The target is an HTH HARE-type domain-containing protein from Candidatus Edwardsbacteria.

Target sequence: MEIVRKAPAALNLLWKEGFFKKDKSIAEVETVLHEKGYNFGSATRKALERTKFLMQKGERGNRRFIQKHPYVEIKNEKHK

Starting antibody Fv, numbered sequentially along each chain (H: heavy, L: light; target residues carry no prefix): VH: QVQLQESGPGLVAPSQSLSITCTVSGFSLTDYNVNWVRQPPGKGLEWLGMIYFNGREGYNSALKSRLSISKDNSKSQVFLKMNSLHTDDTARYYCAREGSVRFGYWGQGTTLTVSS VL: DIVLTQSPASLSASVGETVTITCRASGNVLQSLAWYQQKQGKSPQLLVYYADNLADGVPSRFSGSGSGTQYSLKINSLQPDDFGSYYCQHSRKTPWTFGGGTKLEIK

Modelled complex:
Amino acid sequence: MEIVRKAPAALNLLWKEGFFKKDKSIAEVETVLHEKGYNFGSATRKALERTKFLMQKGERGNRRFIQKHPYVEIKNEKHK
Amino acid sequence: QVQLQESGPGLVAPSQSLSITCTVSGFSLTDYNVNWVRQPPGKGLEWLGMIYFNGREGYNSALKSRLSISKDNSKSQVFLKMNSLHTDDTARYYCAREGSVRFGYWGQGTTLTVSS
Amino acid sequence: DIVLTQSPASLSASVGETVTITCRASGNVLQSLAWYQQKQGKSPQLLVYYADNLADGVPSRFSGSGSGTQYSLKINSLQPDDFGSYYCQHSRKTPWTFGGGTKLEIK
Repeated sequence: MEIVRKAPAALNLLWKEGFFKKDKSIAEVETVLHEKGYNFGSATRKALERTKFLMQKGERGNRRFIQKHPYVEIKNEKHK
Repeated sequence: QVQLQESGPGLVAPSQSLSITCTVSGFSLTDYNVNWVRQPPGKGLEWLGMIYFNGREGYNSALKSRLSISKDNSKSQVFLKMNSLHTDDTARYYCAREGSVRFGYWGQGTTLTVSS
Repeated sequence: DIVLTQSPASLSASVGETVTITCRASGNVLQSLAWYQQKQGKSPQLLVYYADNLADGVPSRFSGSGSGTQYSLKINSLQPDDFGSYYCQHSRKTPWTFGGGTKLEIK
């Protein structure tokens, strides 16, 4: 299923697409998600700050986010 | 298996309205966005608009006043309506499924000729 | 609206050659750029999404690159099946405009 339901899953999708190969602001993330049909409100900022595959750059109020490494598919060990 | 198929009237007179239907199978319209693209004979691709999984719509700004996109999720159908047709609306009209890989699945297209 | 300018508009090349097609955007598209191939009489087919990701089944002799406002599609070692038209498209913000196209013909 292509549709994601929560901000962390949406960020994983953007990571898979290569969106974070270059750093992005919160506003740029919100814009690309809006163009895909999503609006997660404040959950987007929270997900960006907590996501393991991203690192933050810059000052408070001007944070940017970039992938730590290229996309790696994460498999659920319990599912497999 | 993902499929999209366009159907429309073929030939329409100027000033009349167009209605083209995109019938989809192999996926739900509540899970994917659908886009409309046209191509005049011998020319390039022109994005017309889209309908999102949640029913929100987007339109080409130059054509917005003449376009309407809607869908019926239960019938797996997306509809393109265009009013006030001109001869330069003559084109092949495509629908395409949008996903993370952009437009990975296209219909075969249907030709509209606008002629008096 | 963001305008995409493709060059060249047409190109003649021989099998085995390497060609590069460019797409320039009037504003930053944040790598939200795709490339499509269209063979005569057929629907477009996705080649590249998000600037440099190959779609499933696309041969590795195709490659995309670029950032900001400058993007390119490179086709190494042209095969007979590669002749046709190529289009870039952005998805930064609606309208999702296409470039004007590049017709690649056999020399």

All structures and binding effects described here are computational predictions, not measurements.

## Design 1: L:Y50N

L:Y50, in CDR-L2, rests against F19 in a target loop. Replacing it with asparagine gives a predicted loss. L:N50 contacts E17 instead and hydrogen-bonds to its backbone, while CDR-L3 contacts around E35 rearrange. A small amide probably cannot make up for the lost aromatic packing.

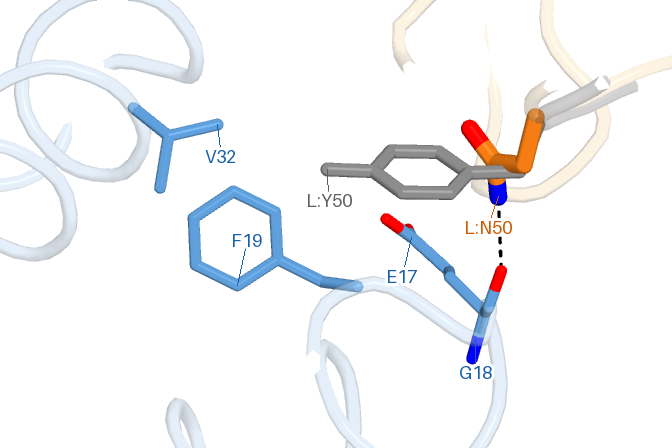
L:Y50N near target E17, G18, F19 and V32, with the old side chain gray, the new one orange and target residues blue. Dashes in these pictures mark polar contacts in a single prediction; the text goes by what most predictions agree on, which may be fewer bonds.

## Design 2: H:G99R

H:G99, in CDR-H3, has no consistent contact with the target. The arginine variant scores below the starting design. It cannot be placed reliably on the target, so contacts offer no explanation.

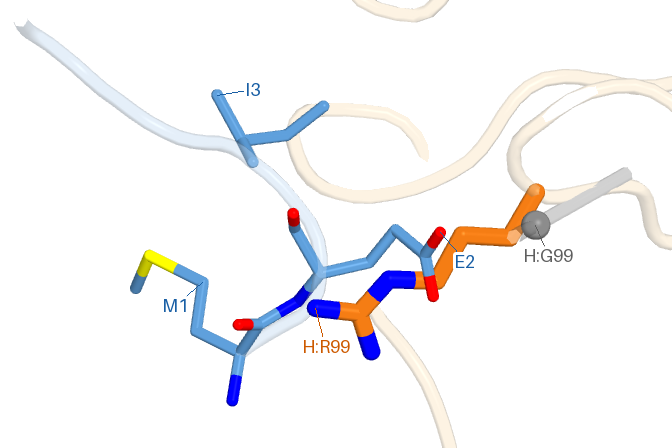
H:G99R, overlaid on the earlier design's pose, with target M1, E2 and I3.

## Design 3: H:F53L

In CDR-H2, H:F53 lies against the target loop residues I3, G37 and Y38. Leucine here is predicted to destabilize the complex severely. The binding geometry becomes uncertain, but the loss suggests that this patch needs a broad aromatic face as well as hydrophobicity.

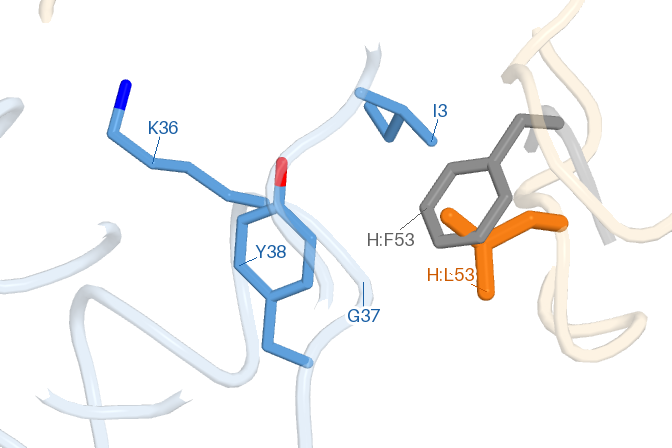
H:F53L beside target I3, K36, G37 and Y38.

## Design 4: L:S91R

L:S91, in CDR-L3, forms no lasting target contact. Substituting arginine brings a large predicted gain, and the variant becomes the working design. L:R91 lies along the helical residue E35 and forms a salt bridge with it. L:S32 also gains a hydrogen bond to E35, and H:V101 meets E17. The long, positive side chain likely reaches and compensates a carboxylate that serine could not.

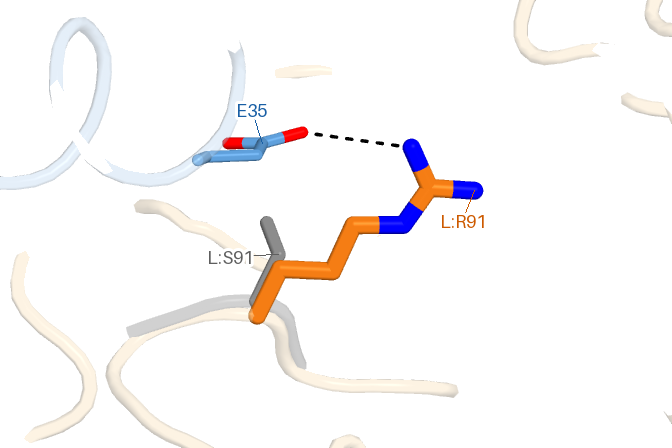
L:S91R and target E35, with the old binder overlaid on the new pose.

## Design 5: H:Y52G

H:Y52, in CDR-H2, covers K36 and G37, where a target helix gives way to a loop. The glycine variant scores far below the working design. H:G52 has no persistent target contact, and new contacts from H:R56 to the H34 backbone and from L:L30 to T31 do not compensate. Removing the ring probably leaves the helix end uncovered.

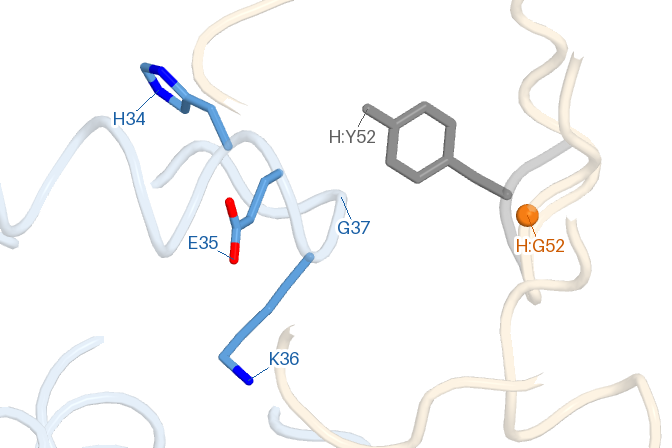
H:Y52G with target H34, E35, K36 and G37.

## Design 6: H:T30N

H:T30, in CDR-H1, only grazes I3. Asparagine leaves predicted binding essentially unchanged and is not retained. Its contact with I3 is equally faint, as fits a peripheral position.

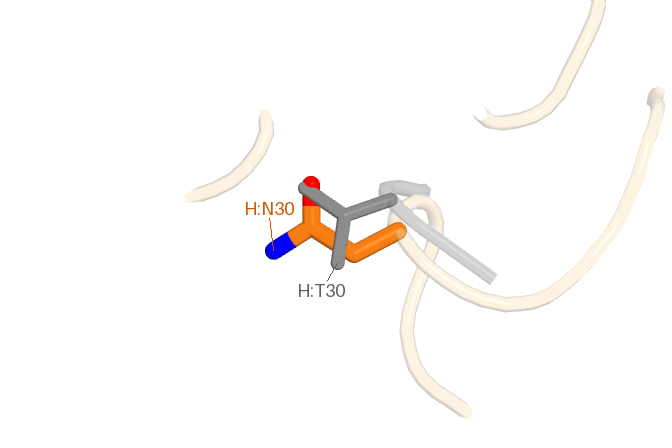
H:T30N, with no target residue near enough to be drawn.

## Design 7: L:Y50K

In the working design, L:Y50 hydrogen-bonds to E17 and sits against F19 and V32. The lysine variant underperforms in silico. The binder shifts, bringing L:K50 against E35 and CDR-H1 into contact with R5, while H:Y52 loses K36 and G37. Together with the asparagine result, this suggests that the nonpolar F19/V32 surface is better served by a ring than by a flexible polar side chain.

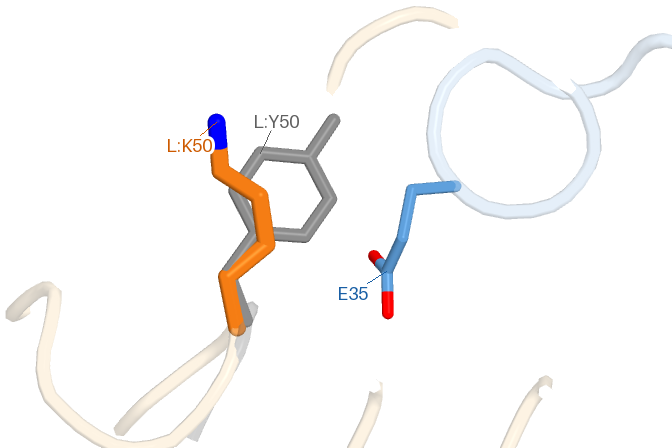
L:Y50K and target E35, with the old binder superposed on the new pose.

## Design 8: H:Y52W

The CDR-H2 tyrosine H:Y52 contacts K36 and G37. Tryptophan is predicted to stabilize the complex and joins L:S91R in the working design. H:W52 keeps the G37 contact and hydrogen-bonds to the E35 backbone. The indole plausibly suits this helix end by offering both a wide face and a donor for an exposed carbonyl, neither of which glycine's side-chain position can supply.

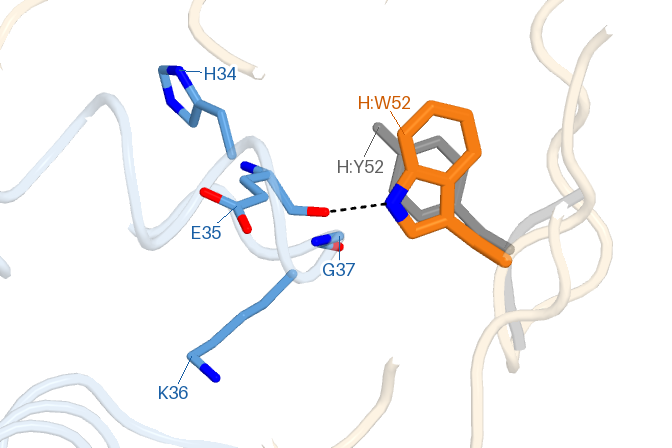
H:Y52W alongside target H34, E35, K36 and G37.

## Design 9: L:R92K

L:R92, in CDR-L3, brushes the helical residue T31. Lysine scores level with it, so arginine stays. The contact remains marginal, and exchanging one positive side chain for another seems to matter little here.

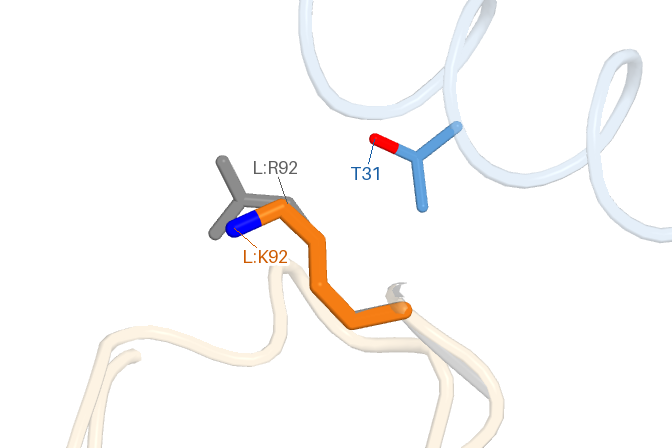
L:R92K near target T31.

## Design 10: H:Y32G

H:Y32, in CDR-H1, leans on the target's M1 and hydrogen-bonds to its backbone. Glycine produces no appreciable predicted change and is not carried forward. H:G32 scarcely reaches M1, so the tyrosine's contacts appear dispensable, perhaps because a chain terminus is too mobile to provide a firm hold.

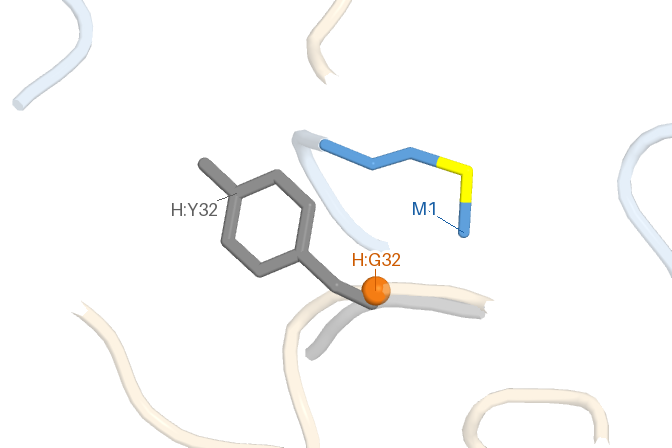
H:Y32G near target M1.

## Design 11: L:L30F

L:L30, in CDR-L1, sits against A27 and E28 on a target helix. A large predicted loss follows its replacement with phenylalanine. L:F30 touches the same two residues, so the contacts do not account for the result. The bulkier, stiffer ring may fit poorly against the helix.

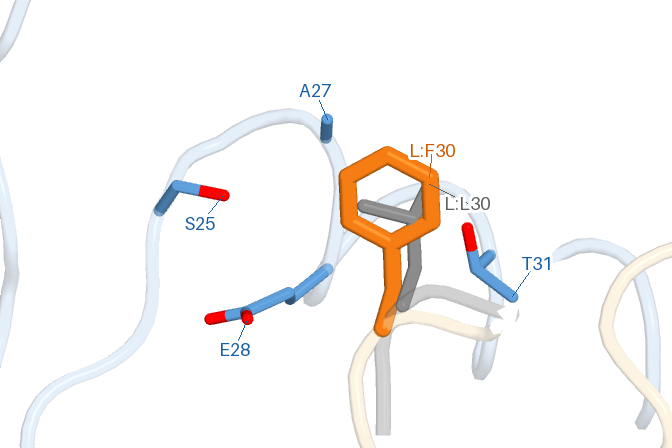
L:L30F with target S25, A27, E28 and T31.

## Design 12: L:N53Y

L:N53, in CDR-L2, hydrogen-bonds to the backbone of E17 and G18. The tyrosine variant outperforms the working design in silico and replaces it. L:Y53 lies against F19 and K22, hydrogen-bonds to the backbone of both, and forms another hydrogen bond with K24. L:D52 gains a backbone hydrogen bond to K22, while L:Y49 and L:Y50 lose their bonds to E17. Tyrosine probably suits this loop because its ring covers nonpolar surface while its hydroxyl reaches polar partners.

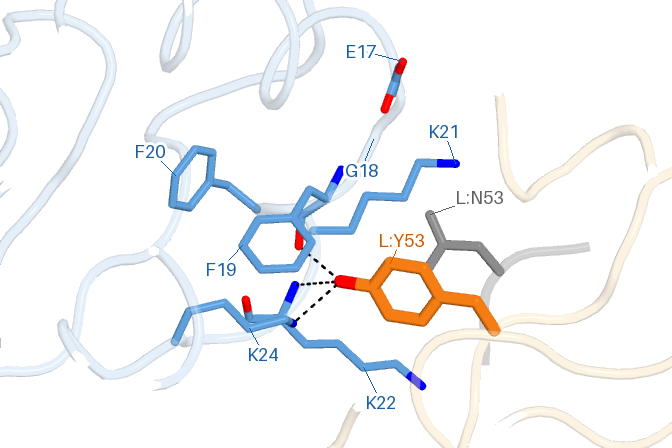
L:N53Y beside target E17, G18, F19, F20, K21, K22 and K24.

## Design 13: H:F53W

H:F53 now contacts M1, I3, G37 and Y38. With tryptophan, predicted binding holds steady, and phenylalanine is kept. H:W53 retains I3 and Y38, trading the other two contacts for a hydrogen bond to the K36 backbone. Given the leucine result, an aromatic ring appears to be what matters, with no benefit from enlarging it.

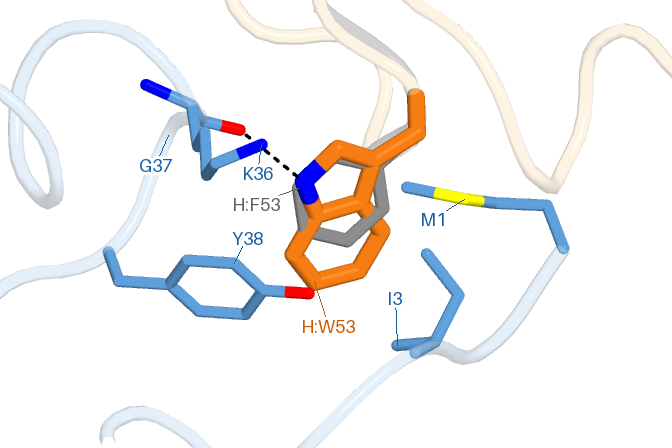
H:F53W with target M1, I3, K36, G37 and Y38.

## Design 14: L:D52N

L:D52, in CDR-L2, engages K22 through packing, a backbone hydrogen bond and a salt bridge. The asparagine variant scores about the same, leaving the working design unchanged. L:N52 preserves the first two interactions and replaces the salt bridge with a hydrogen bond. The charge seems to add little, possibly because the pair is exposed to solvent.

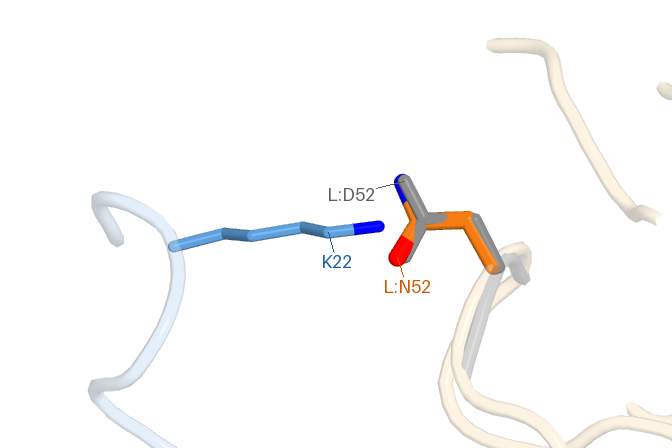
L:D52N next to target K22.

## Design 15: L:Y53W

L:Y53 contacts F19, K22 and K24, with hydrogen bonds to each. Tryptophan is predicted to destabilize the complex, so tyrosine remains. L:W53 rests on G18 and F19 without those bonds, and L:D52 loses its backbone bond to K22. Ring size alone evidently does not suffice, and tyrosine's reach and hydroxyl are the likely advantage over both tryptophan and asparagine.

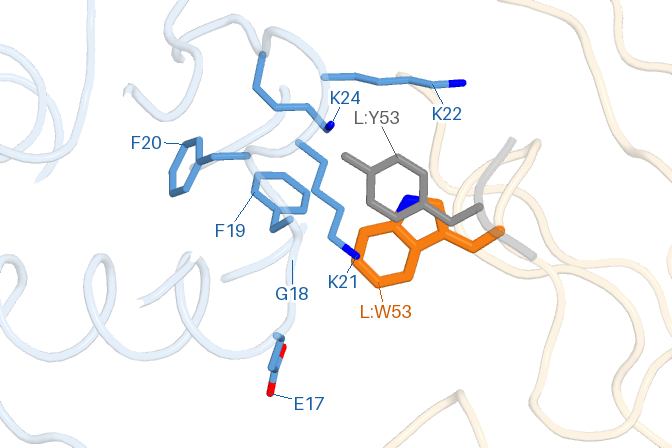
L:Y53W beside target E17, G18, F19, F20, K21, K22 and K24.

## The resulting design and the target's preferences

The best design is L:S91R + H:Y52W + L:N53Y. It scores far above the starting antibody, and its interface is modelled with confidence.

Final sequence: VH: QVQLQESGPGLVAPSQSLSITCTVSGFSLTDYNVNWVRQPPGKGLEWLGMIWFNGREGYNSALKSRLSISKDNSKSQVFLKMNSLHTDDTARYYCAREGSVRFGYWGQGTTLTVSS VL: DIVLTQSPASLSASVGETVTITCRASGNVLQSLAWYQQKQGKSPQLLVYYADYLADGVPSRFSGSGSGTQYSLKINSLQPDDFGSYYCQHRRKTPWTFGGGTKLEIK

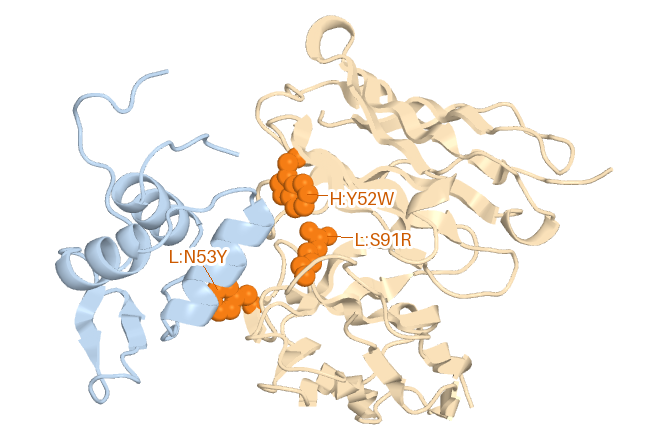
The whole final complex, with the target pale blue, the binder pale orange and side chains that differ from the start shown as orange spheres.

The predictions favor a binder that holds three regions. At target E35, they favor a long, positive side chain, supplied by L:R91 and supported by L:S32 and L:W96. The nearby H:E98 shares the charge of E35, but no design tests its effect. At the helix end and the adjoining I3/G37/Y38 patch, they favor aromatic rings: tryptophan at H:52 and phenylalanine or tryptophan at H:53. Around F19, they favor two tyrosines, L:Y50 for the nonpolar F19/V32 surface and L:Y53 for combined packing and hydrogen bonding along the loop to K24.

The same predictions argue against glycine at H:52, leucine at H:53, and asparagine or lysine at L:50. Added bulk is also disfavored in the form of phenylalanine at L:30, tryptophan at L:53 or arginine at H:99. The substitutions tried at H:30, H:32, L:52 and L:92 make little predicted difference, which suggests that these positions allow more freedom.